The target was ModE, a DNA-binding transcriptional regulator from Eubacteriales.

Target sequence: MFPHIKVELRAEDKFFGPGVCELLELIEQTGSLQSACMEMGLSYSKGSRMLRGIERQLGVSAVHRWTGGAGGGGAELTREGKLLIENYRYMTAEIEKYTETAFDKYFGGDWLNRE

Starting binder sequence: MRVRRRRGDLMIIFAEKGKSGKIRVSVFPANEEAYEKVKRLLEDNNVKFLAKDGVVYALTDNEEVVEKLEELA

Folding the sequences together gives this model.
């Protein structure tokens, strides 16, 4: 038995969480929104909506996309997109680390027989 | 195996398979020596990672590397 936590960033609505973060990470790895969406089993239109959700809430673009040229279009993370991934992953890691401490406090030892 | 956790003397490892089938791995080494071992293992296997303040994070499809990390724990 161990704890598991999912962290979301919200304004009025959710705009960022594990799935959106994974999409950005795959764009960085593949250089392509289409490839990242395919790897996640998402339609291109769904992936595009996820990116627009970030832009709407933060007022910045997380991804720079281009068309044409050799090899067709592509995508890369902006400086803001890279910061967003890094901050989200480090924040989530801190929460996971503290969760181990809290879990031991409340579920450590013989917790079923405590007063 | 969607979510895995390994807790040993040298580190705690959390691994979760994402929608892409890639594994999100968070590693919390107990000391500087373990921290450097984790970074070397990832570098030697060409796994891109983030490392800051004693935490290491990676997104990889290399199951063998994740198993090697769990063995270090």
């Amino acid at each position: 038995m161990f704890p598991h936590i999912k962290v979301e960033l919200r304004a009025e609505d959710k705009f960022f969480g594990p799935g959106v973060c994974e999409l950005l990470e795959l764009i960085e790895q593949t250089g392509s929104l289409q490839s990242a969406c395919m790897e996640m089993g998402l339609s291109y239109s769904k992936g595009s909506r996820m990116l627009r959700g970030i832009e709407r809430q933060l007022g910045v673009s997380a991804v720079h996309r281009w068309t044409g040229g050799a090899g067709g279009g592509g995508a890369e993370l902006t400086r803001e997109g890279k910061l967003l991934i890094e901050n989200y992953r480090y924040m989530t890691a801190e929460i996971e680390k503290y969760t181990e401490t809290a879990f031991d406090k409340y579920f450590g030892g013989d917790w079923l027989n405590r007063e | 195996m969607r979510v895995r956790r390994r807790r040993g003397d040298l580190m705690i490892i959390f691994a979760e398979k994402g929608k892409s089938g890639k594994i999100r791995v968070s590693v919390f080494p107990a000391n500087e020596e373990a921290y450097e071992k984790v970074k070397r293992l990832l570098e030697d296997n060409n796994v891109k990672f983030l490392a800051k303040d004693g935490v290491v994070y990676a997104l990889t499809d290399n199951e063998e590397v994740v198993e090697k990390l769990e063995e270090l724990a």

No binding was measured for anything described here: the structures, the contacts and the outcomes are all computed predictions.

The first variant carried two substitutions in neighboring strands of the binder, F to T at position 14 and R to D at position 24. Its predicted binding was weaker than the starting design's, so the starting design remained the incumbent. In that design, the binder's F14 rested against the target's E96, and the binder's R24 formed a salt bridge with the same glutamate while lying uncomfortably close to the target's R89. The variant gave no reliable modelled pose, so its new contacts cannot be read. A likely reason is charge: an aspartate at position 24 would face the acidic E96 where an arginine had paired with it. The two effects cannot be separated.

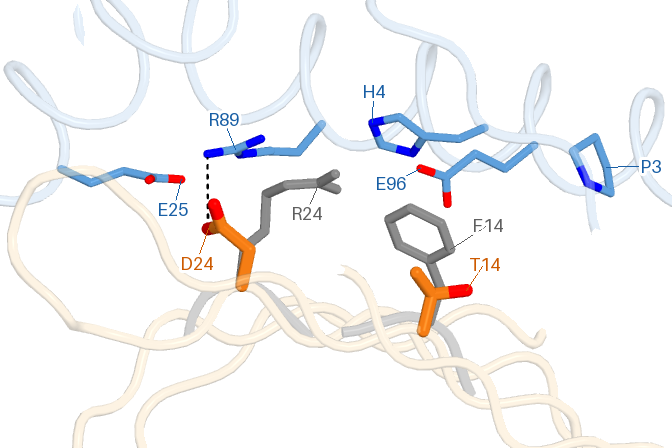
Close-up of F to T at position 14 and R to D at position 24, with the old side chains gray, the new ones orange and the target's P3, H4, E25, R89 and E96 blue. These views use one predicted model apiece and draw its polar contacts as dashes; some don't hold up in repeat predictions, and the text doesn't count them.

The next variant made a single substitution, S to Y at position 26 in the binder's third strand. It scored above the incumbent and replaced it. The old serine had offered one hydrogen bond to the target's E96. The tyrosine instead hydrogen-bonded to the target's R89 and lay against R89, T92 and A93. The larger aromatic side chain probably helped by covering more of the target's helix while keeping a polar group. Because this substitution was made alone, the predicted gain belongs to it.

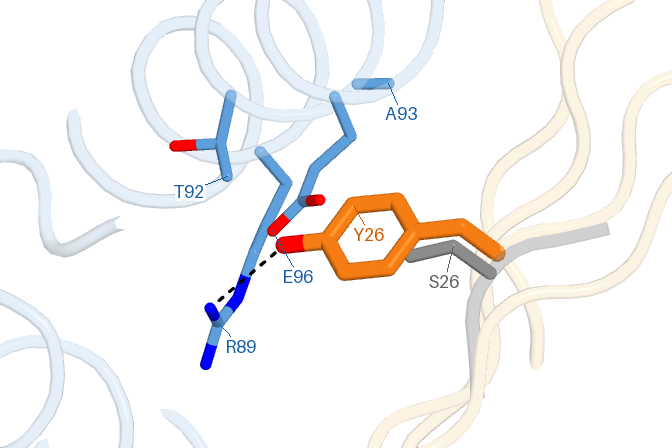
Close-up of S to Y at position 26, with the target's R89, T92, A93 and E96.

Two lysines were then exchanged for arginines: K to R at position 22 in the third strand and K to R at position 52 in the fourth. The calculation favored the pair, which became the new incumbent. At position 22, the lysine had only touched the target's L26; the arginine kept that contact and added a hydrogen bond to the target's Q29 and a salt bridge to its E39. At position 52, either side chain lay against the target's Y90. The added polar contacts at position 22 may account for the gain, though the pair was never split.

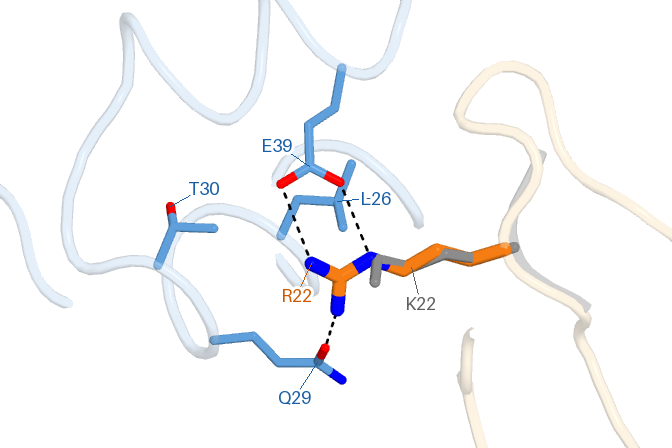
Close-up of K to R at position 22, with the target's L26, Q29, T30 and E39.

The following variant combined R to Y at position 5, in the first strand, with L to D at position 50, in the fourth. Predicted affinity fell sharply, and the incumbent stayed in place. The binder's R5 had bridged to the target's E96 and E100 and hydrogen-bonded to the backbone of P3; the tyrosine kept only a hydrogen bond to E100 and contact with F2 and E100. At position 50, the leucine had rested on the target's E86. The aspartate found R89 and Y90 as partners but sat close to E86, where like charges probably repelled. Either change could have contributed to the loss.

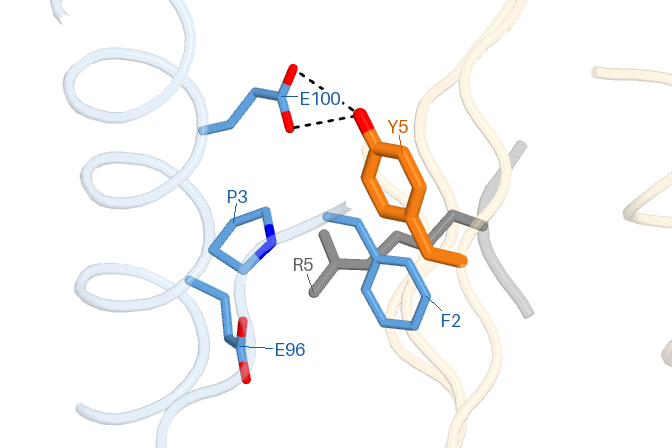
Close-up of R to Y at position 5, with the target's F2, P3, E96 and E100.

Next came V to R at position 3, in the first strand, together with I to E at position 12, in the second. Predicted binding was stronger, and both substitutions were carried forward. The valine had only touched the target's F2. The arginine formed salt bridges with the target's E96 and E100 and hydrogen-bonded to the backbone of P3. The isoleucine had no steady contact with the target, whereas the glutamate paired with the target's K97. Each new charge met an opposite one, which plausibly explains the improvement, but the shares of the two remain unknown.

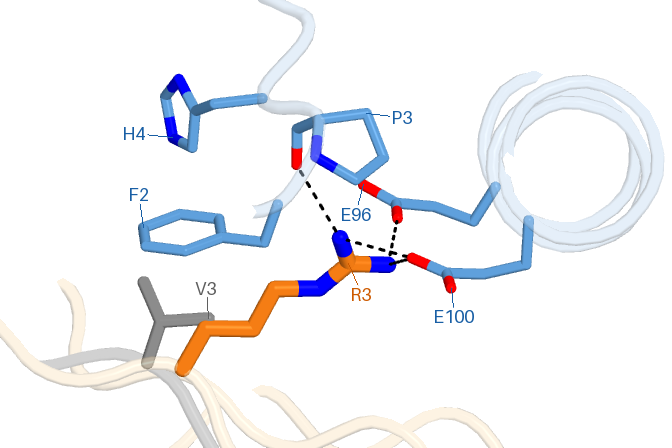
Close-up of V to R at position 3, with the target's F2, P3, H4, E96 and E100.

Another variant paired R to H at position 5 with S to Q at position 20, in a loop of the binder. It scored below the incumbent and was set aside. Histidine still touched the target's E100 but lost the arginine's salt bridges to E100 and D104. At position 20, the serine had hydrogen-bonded to the target's E22 through both its side chain and its backbone; the glutamine did neither and merely lay against M40. The neighboring K19 also lost its backbone hydrogen bond to E22. The bulkier glutamine may have disturbed this loop, although the histidine could be equally to blame.

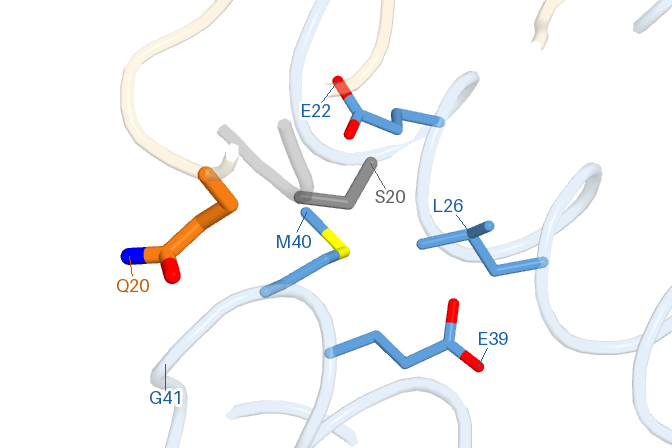
Close-up of S to Q at position 20, with the target's E22, L26, E39, M40 and G41.

E to Q at position 16, in the second strand, was then tried with L to A at position 50. The calculation disfavored the combination, and the incumbent was retained. The glutamate's hydrogen bond to the target's H4 disappeared, leaving the glutamine only grazing that histidine. The leucine had covered parts of the target's E86 and R89; the alanine lost both contacts and gained a backbone hydrogen bond to Y90. Alanine's smaller size probably left the surface there less well covered, but the pair does not show which change mattered more.

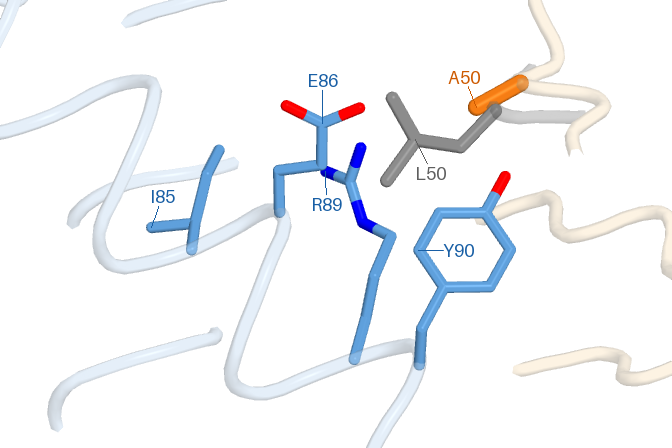
Close-up of L to A at position 50, with the target's I85, E86, R89 and Y90.

One substitution stood alone in the next variant: Y to E at position 57, in the binder's fifth strand. Predicted affinity fell, so the tyrosine was kept. It had hydrogen-bonded to both E25 and R89 of the target while packing against them. The glutamate formed a salt bridge with R89 but was also close to the target's E25, a like charge that probably offset the benefit. With no companion substitution, the predicted loss can be assigned to this position.

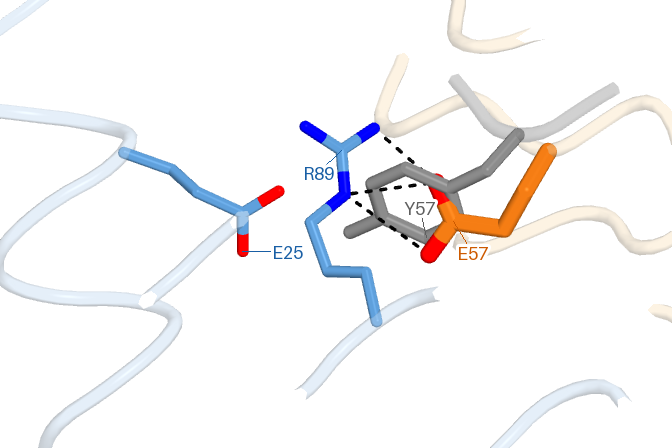
Close-up of Y to E at position 57, with the target's E25 and R89.

R to E at position 5 was next combined with E to D at position 16. The variant scored about level with the incumbent, which was left unchanged. The new glutamate sat near the target's E100, giving up the arginine's salt bridges to E100 and D104, while the aspartate lost the hydrogen bond to H4. Elsewhere, the binder's R7 gained a salt bridge with E100. That replacement pairing may have cushioned the loss at position 5, though the contacts do not fully explain the near tie.

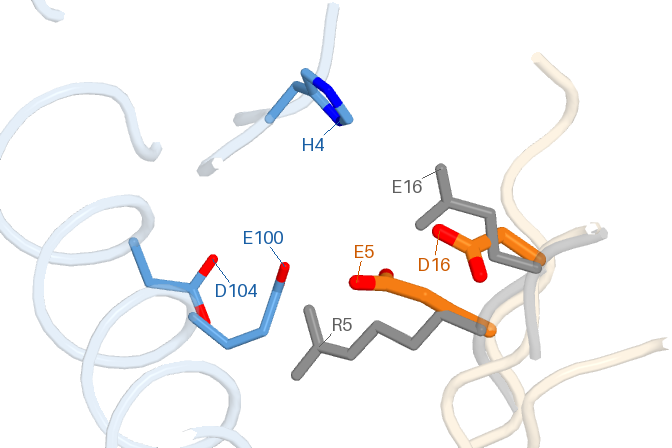
Close-up of R to E at position 5 and E to D at position 16, with the target's H4, E100 and D104.

The variant after that joined R to K at position 3 with Y to V at position 57. Its predicted binding was weaker, and neither substitution was kept. Lysine preserved the salt bridges to the target's E96 and E100 and touched F2, but lost the hydrogen bond to the backbone of P3. Valine kept contact with the target's R89 alone, losing E25 and both of the tyrosine's hydrogen bonds. Valine cannot make side-chain hydrogen bonds, a likely part of the cost, though the lysine may have contributed.

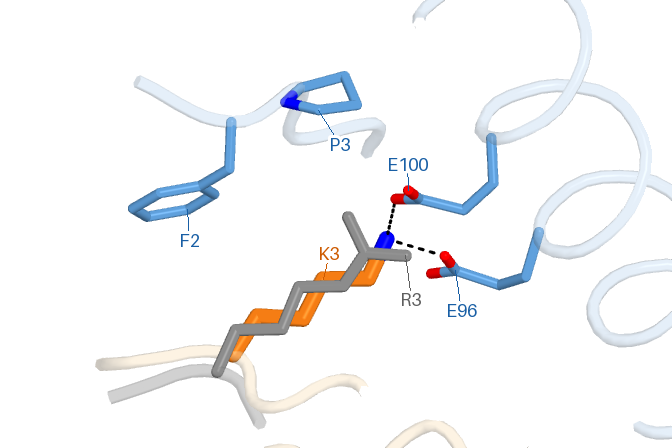
Close-up of R to K at position 3, with the target's F2, P3, E96 and E100.

E to Q at position 16 returned, this time with G to A at position 18, also in the second strand. Here the calculation favored the pair, and it became the incumbent. The glutamine gave up the hydrogen bond to the target's H4 and only grazed E96; the residue at position 18 grazed E22 both before and after. These contacts do not account for a gain. Removing a negative charge near the acidic E96 may have helped, but the pair leaves that open.

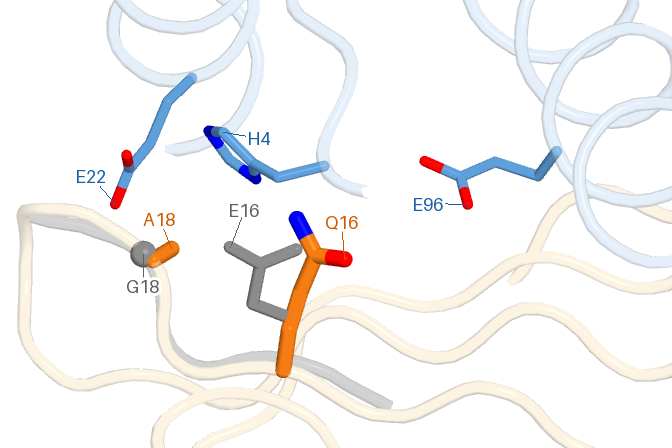
Close-up of E to Q at position 16 and G to A at position 18, with the target's H4, E22 and E96.

Two acidic substitutions followed together: Q to D at position 16 and R to D at position 24. Predicted affinity dropped steeply, and the incumbent held. Before the change, the binder's R24 had formed a salt bridge with the target's E22 and packed on R89 despite their like charges. The variant had no dependable pose, so its own contacts are unknown. Two added negative charges close to the target's E22 and E96 would be expected to repel, which fits the size of the drop without showing which aspartate did more harm.

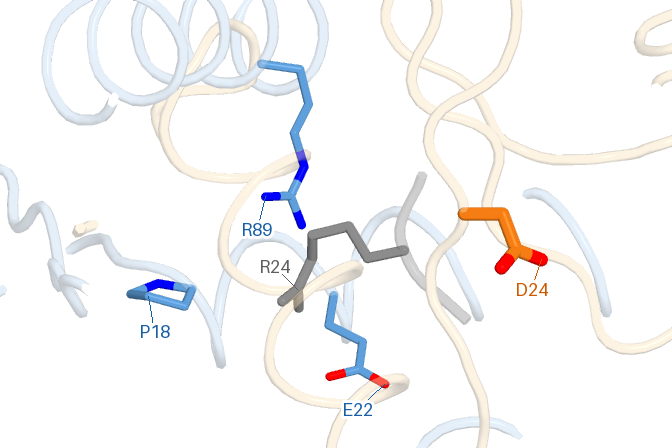
Close-up of R to D at position 24, the variant laid onto the earlier design's pose, with the target's P18, E22 and R89.

The next pair was R to Q at position 2, in a loop near the start of the binder, and F to I at position 14. It scored above the incumbent and took its place. The arginine had no steady contact with the target, and the glutamine only grazed F2. Isoleucine kept the phenylalanine's contacts with the target's E96 and E100 but not the one with K97. Meanwhile, the binder's Q16 gained a hydrogen bond to E96. The smaller side chain may have allowed that, but the contacts give no firm explanation.

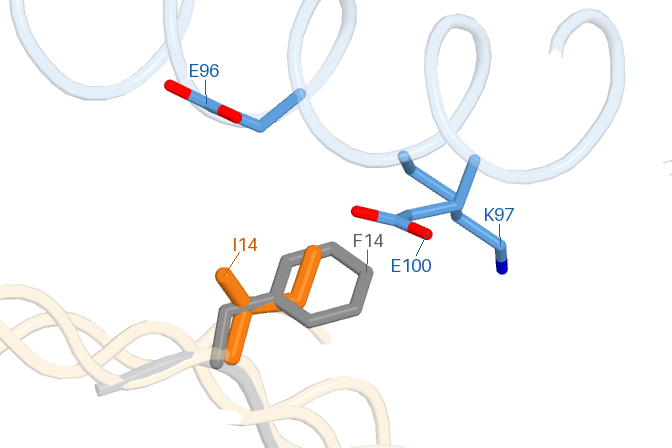
Close-up of F to I at position 14, with the target's E96, K97 and E100.

A to S at position 18 was then combined with F to L at position 28, in the third strand. Predicted binding was far weaker, and the incumbent was unchanged. The serine gained a hydrogen bond to the target's E22, yet the binder's K19 lost its backbone hydrogen bond to that residue. The phenylalanine had covered the target's A93 and K97; the leucine reached only K97. Losing the broad aromatic face probably hurt, though the disturbed loop may also have mattered.

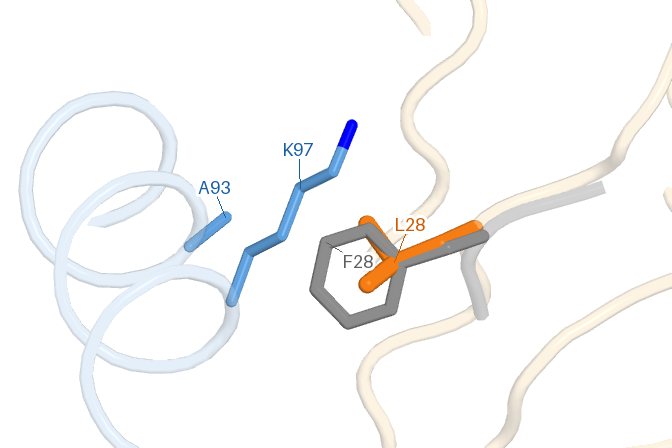
Close-up of F to L at position 28, with the target's A93 and K97.

R to Y at position 22 came next, alongside R to P at position 52. The calculation strongly disfavored this variant, and both arginines stayed. Tyrosine still rested on the target's L26 but lost the hydrogen bond to Q29 and the salt bridge to E39. The proline kept contact with the target's Y90. Proline often disrupts strands, so it may have added to the loss of the charged contacts at position 22; the pair cannot apportion the damage.

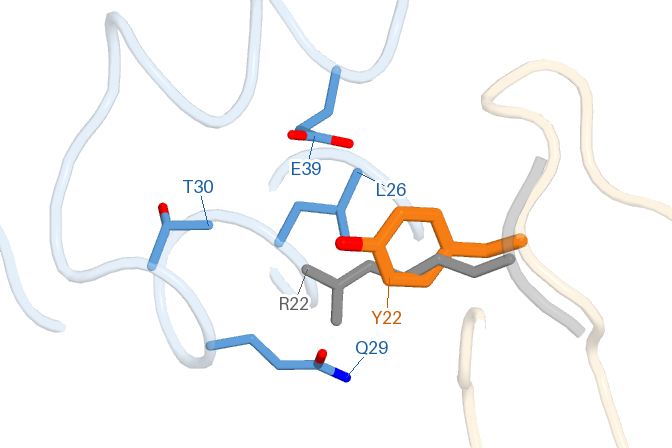
Close-up of R to Y at position 22, with the target's L26, Q29, T30 and E39.

Position 22 changed again, from R to Q, together with F to L at position 28. Predicted affinity again fell far below the incumbent's, and neither substitution was adopted. The glutamine kept a hydrogen bond to the target's E39 but lost contact with L26 and Q29, while the leucine once more gave up A93. A neutral side chain cannot replace the arginine's salt bridge, a probable cost added to that of the lost aromatic ring.

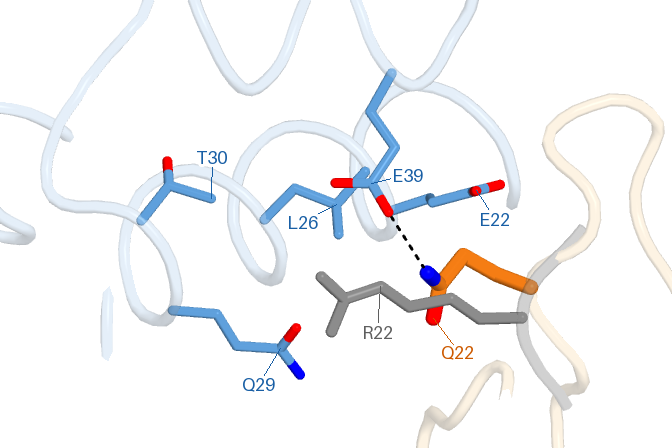
Close-up of R to Q at position 22, with the target's E22, L26, Q29, T30 and E39.

Another variant brought R to V at position 5 and P to A at position 29, the latter at a third-strand site without steady target contact before or after. Its predicted binding was stronger, making it the incumbent. The valine still touched the target's E100 but lost the salt bridges to E100 and D104. The binder's R7 gained a salt bridge with E100, which may have compensated for part of that loss. The contacts alone do not explain the net gain.

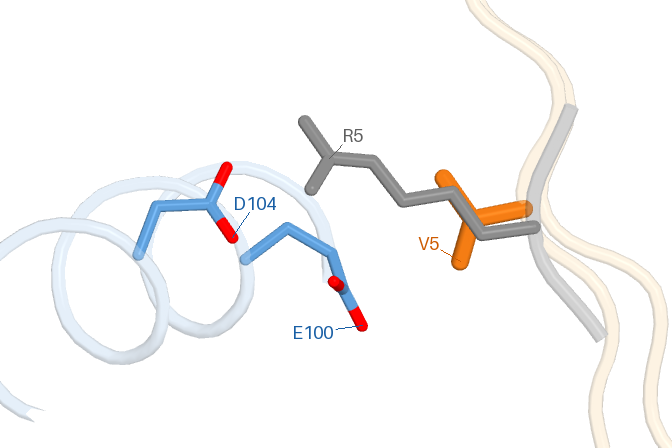
Close-up of R to V at position 5, with the target's E100 and D104.

That variant was the best design overall, with predicted binding far stronger than the starting design's and a confidently modelled interface.

Final binder sequence: MQRRVRRGDLMEIIAQKAKSGRIRVYVFAANEEAYEKVKRLLEDNNVKFLARDGVVYALTDNEEVVEKLEELA

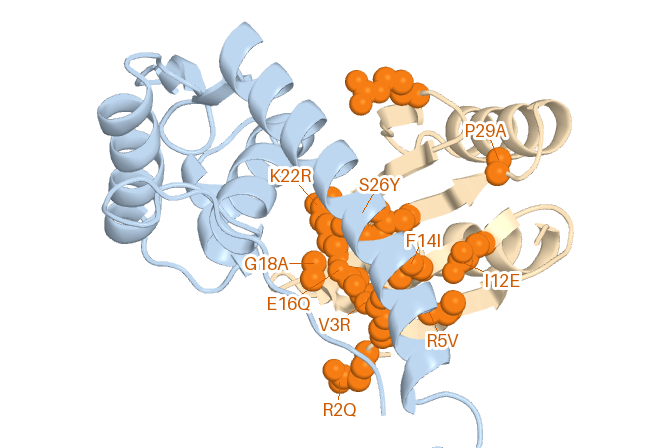
The whole final complex, with the target pale blue, the binder pale orange and the side chains that differ from the start shown as orange spheres.

Taken together, the predictions favored a binder that met this target's acidic helices with well-placed basic and aromatic side chains. The clearest evidence came from the two positions tested alone: tyrosine was favored over serine at position 26, and over glutamate at position 57, where valine also appeared in a losing pair. At position 28, a phenylalanine covering the target's A93 and K97 looked valuable, since leucine featured in two large losses, each with a companion.

Arginine suited position 22, where it reached the target's L26, Q29 and E39, and position 3, where it met E96 and E100. At position 24, arginine seemed worth keeping, as both variants with aspartate lost a reliable pose. Position 5 was different: valine won in a pair, so a positive charge there was not essential while R7 served E100 and D104. Position 14 favored an apolar side chain, and leucine at position 50 was better left alone. The small S20 and neighboring K19 held the target's E22 through their backbones, and the one attempt to enlarge S20 fell in a losing pair.

The main thing to avoid was negative charge near the target's E22, E25, E86 and E96. Acid was not excluded everywhere, since glutamate at position 12 faced K97 in a winning pair. Glutamine at position 16 won in one pair and lost in another, so its own effect remains unsettled.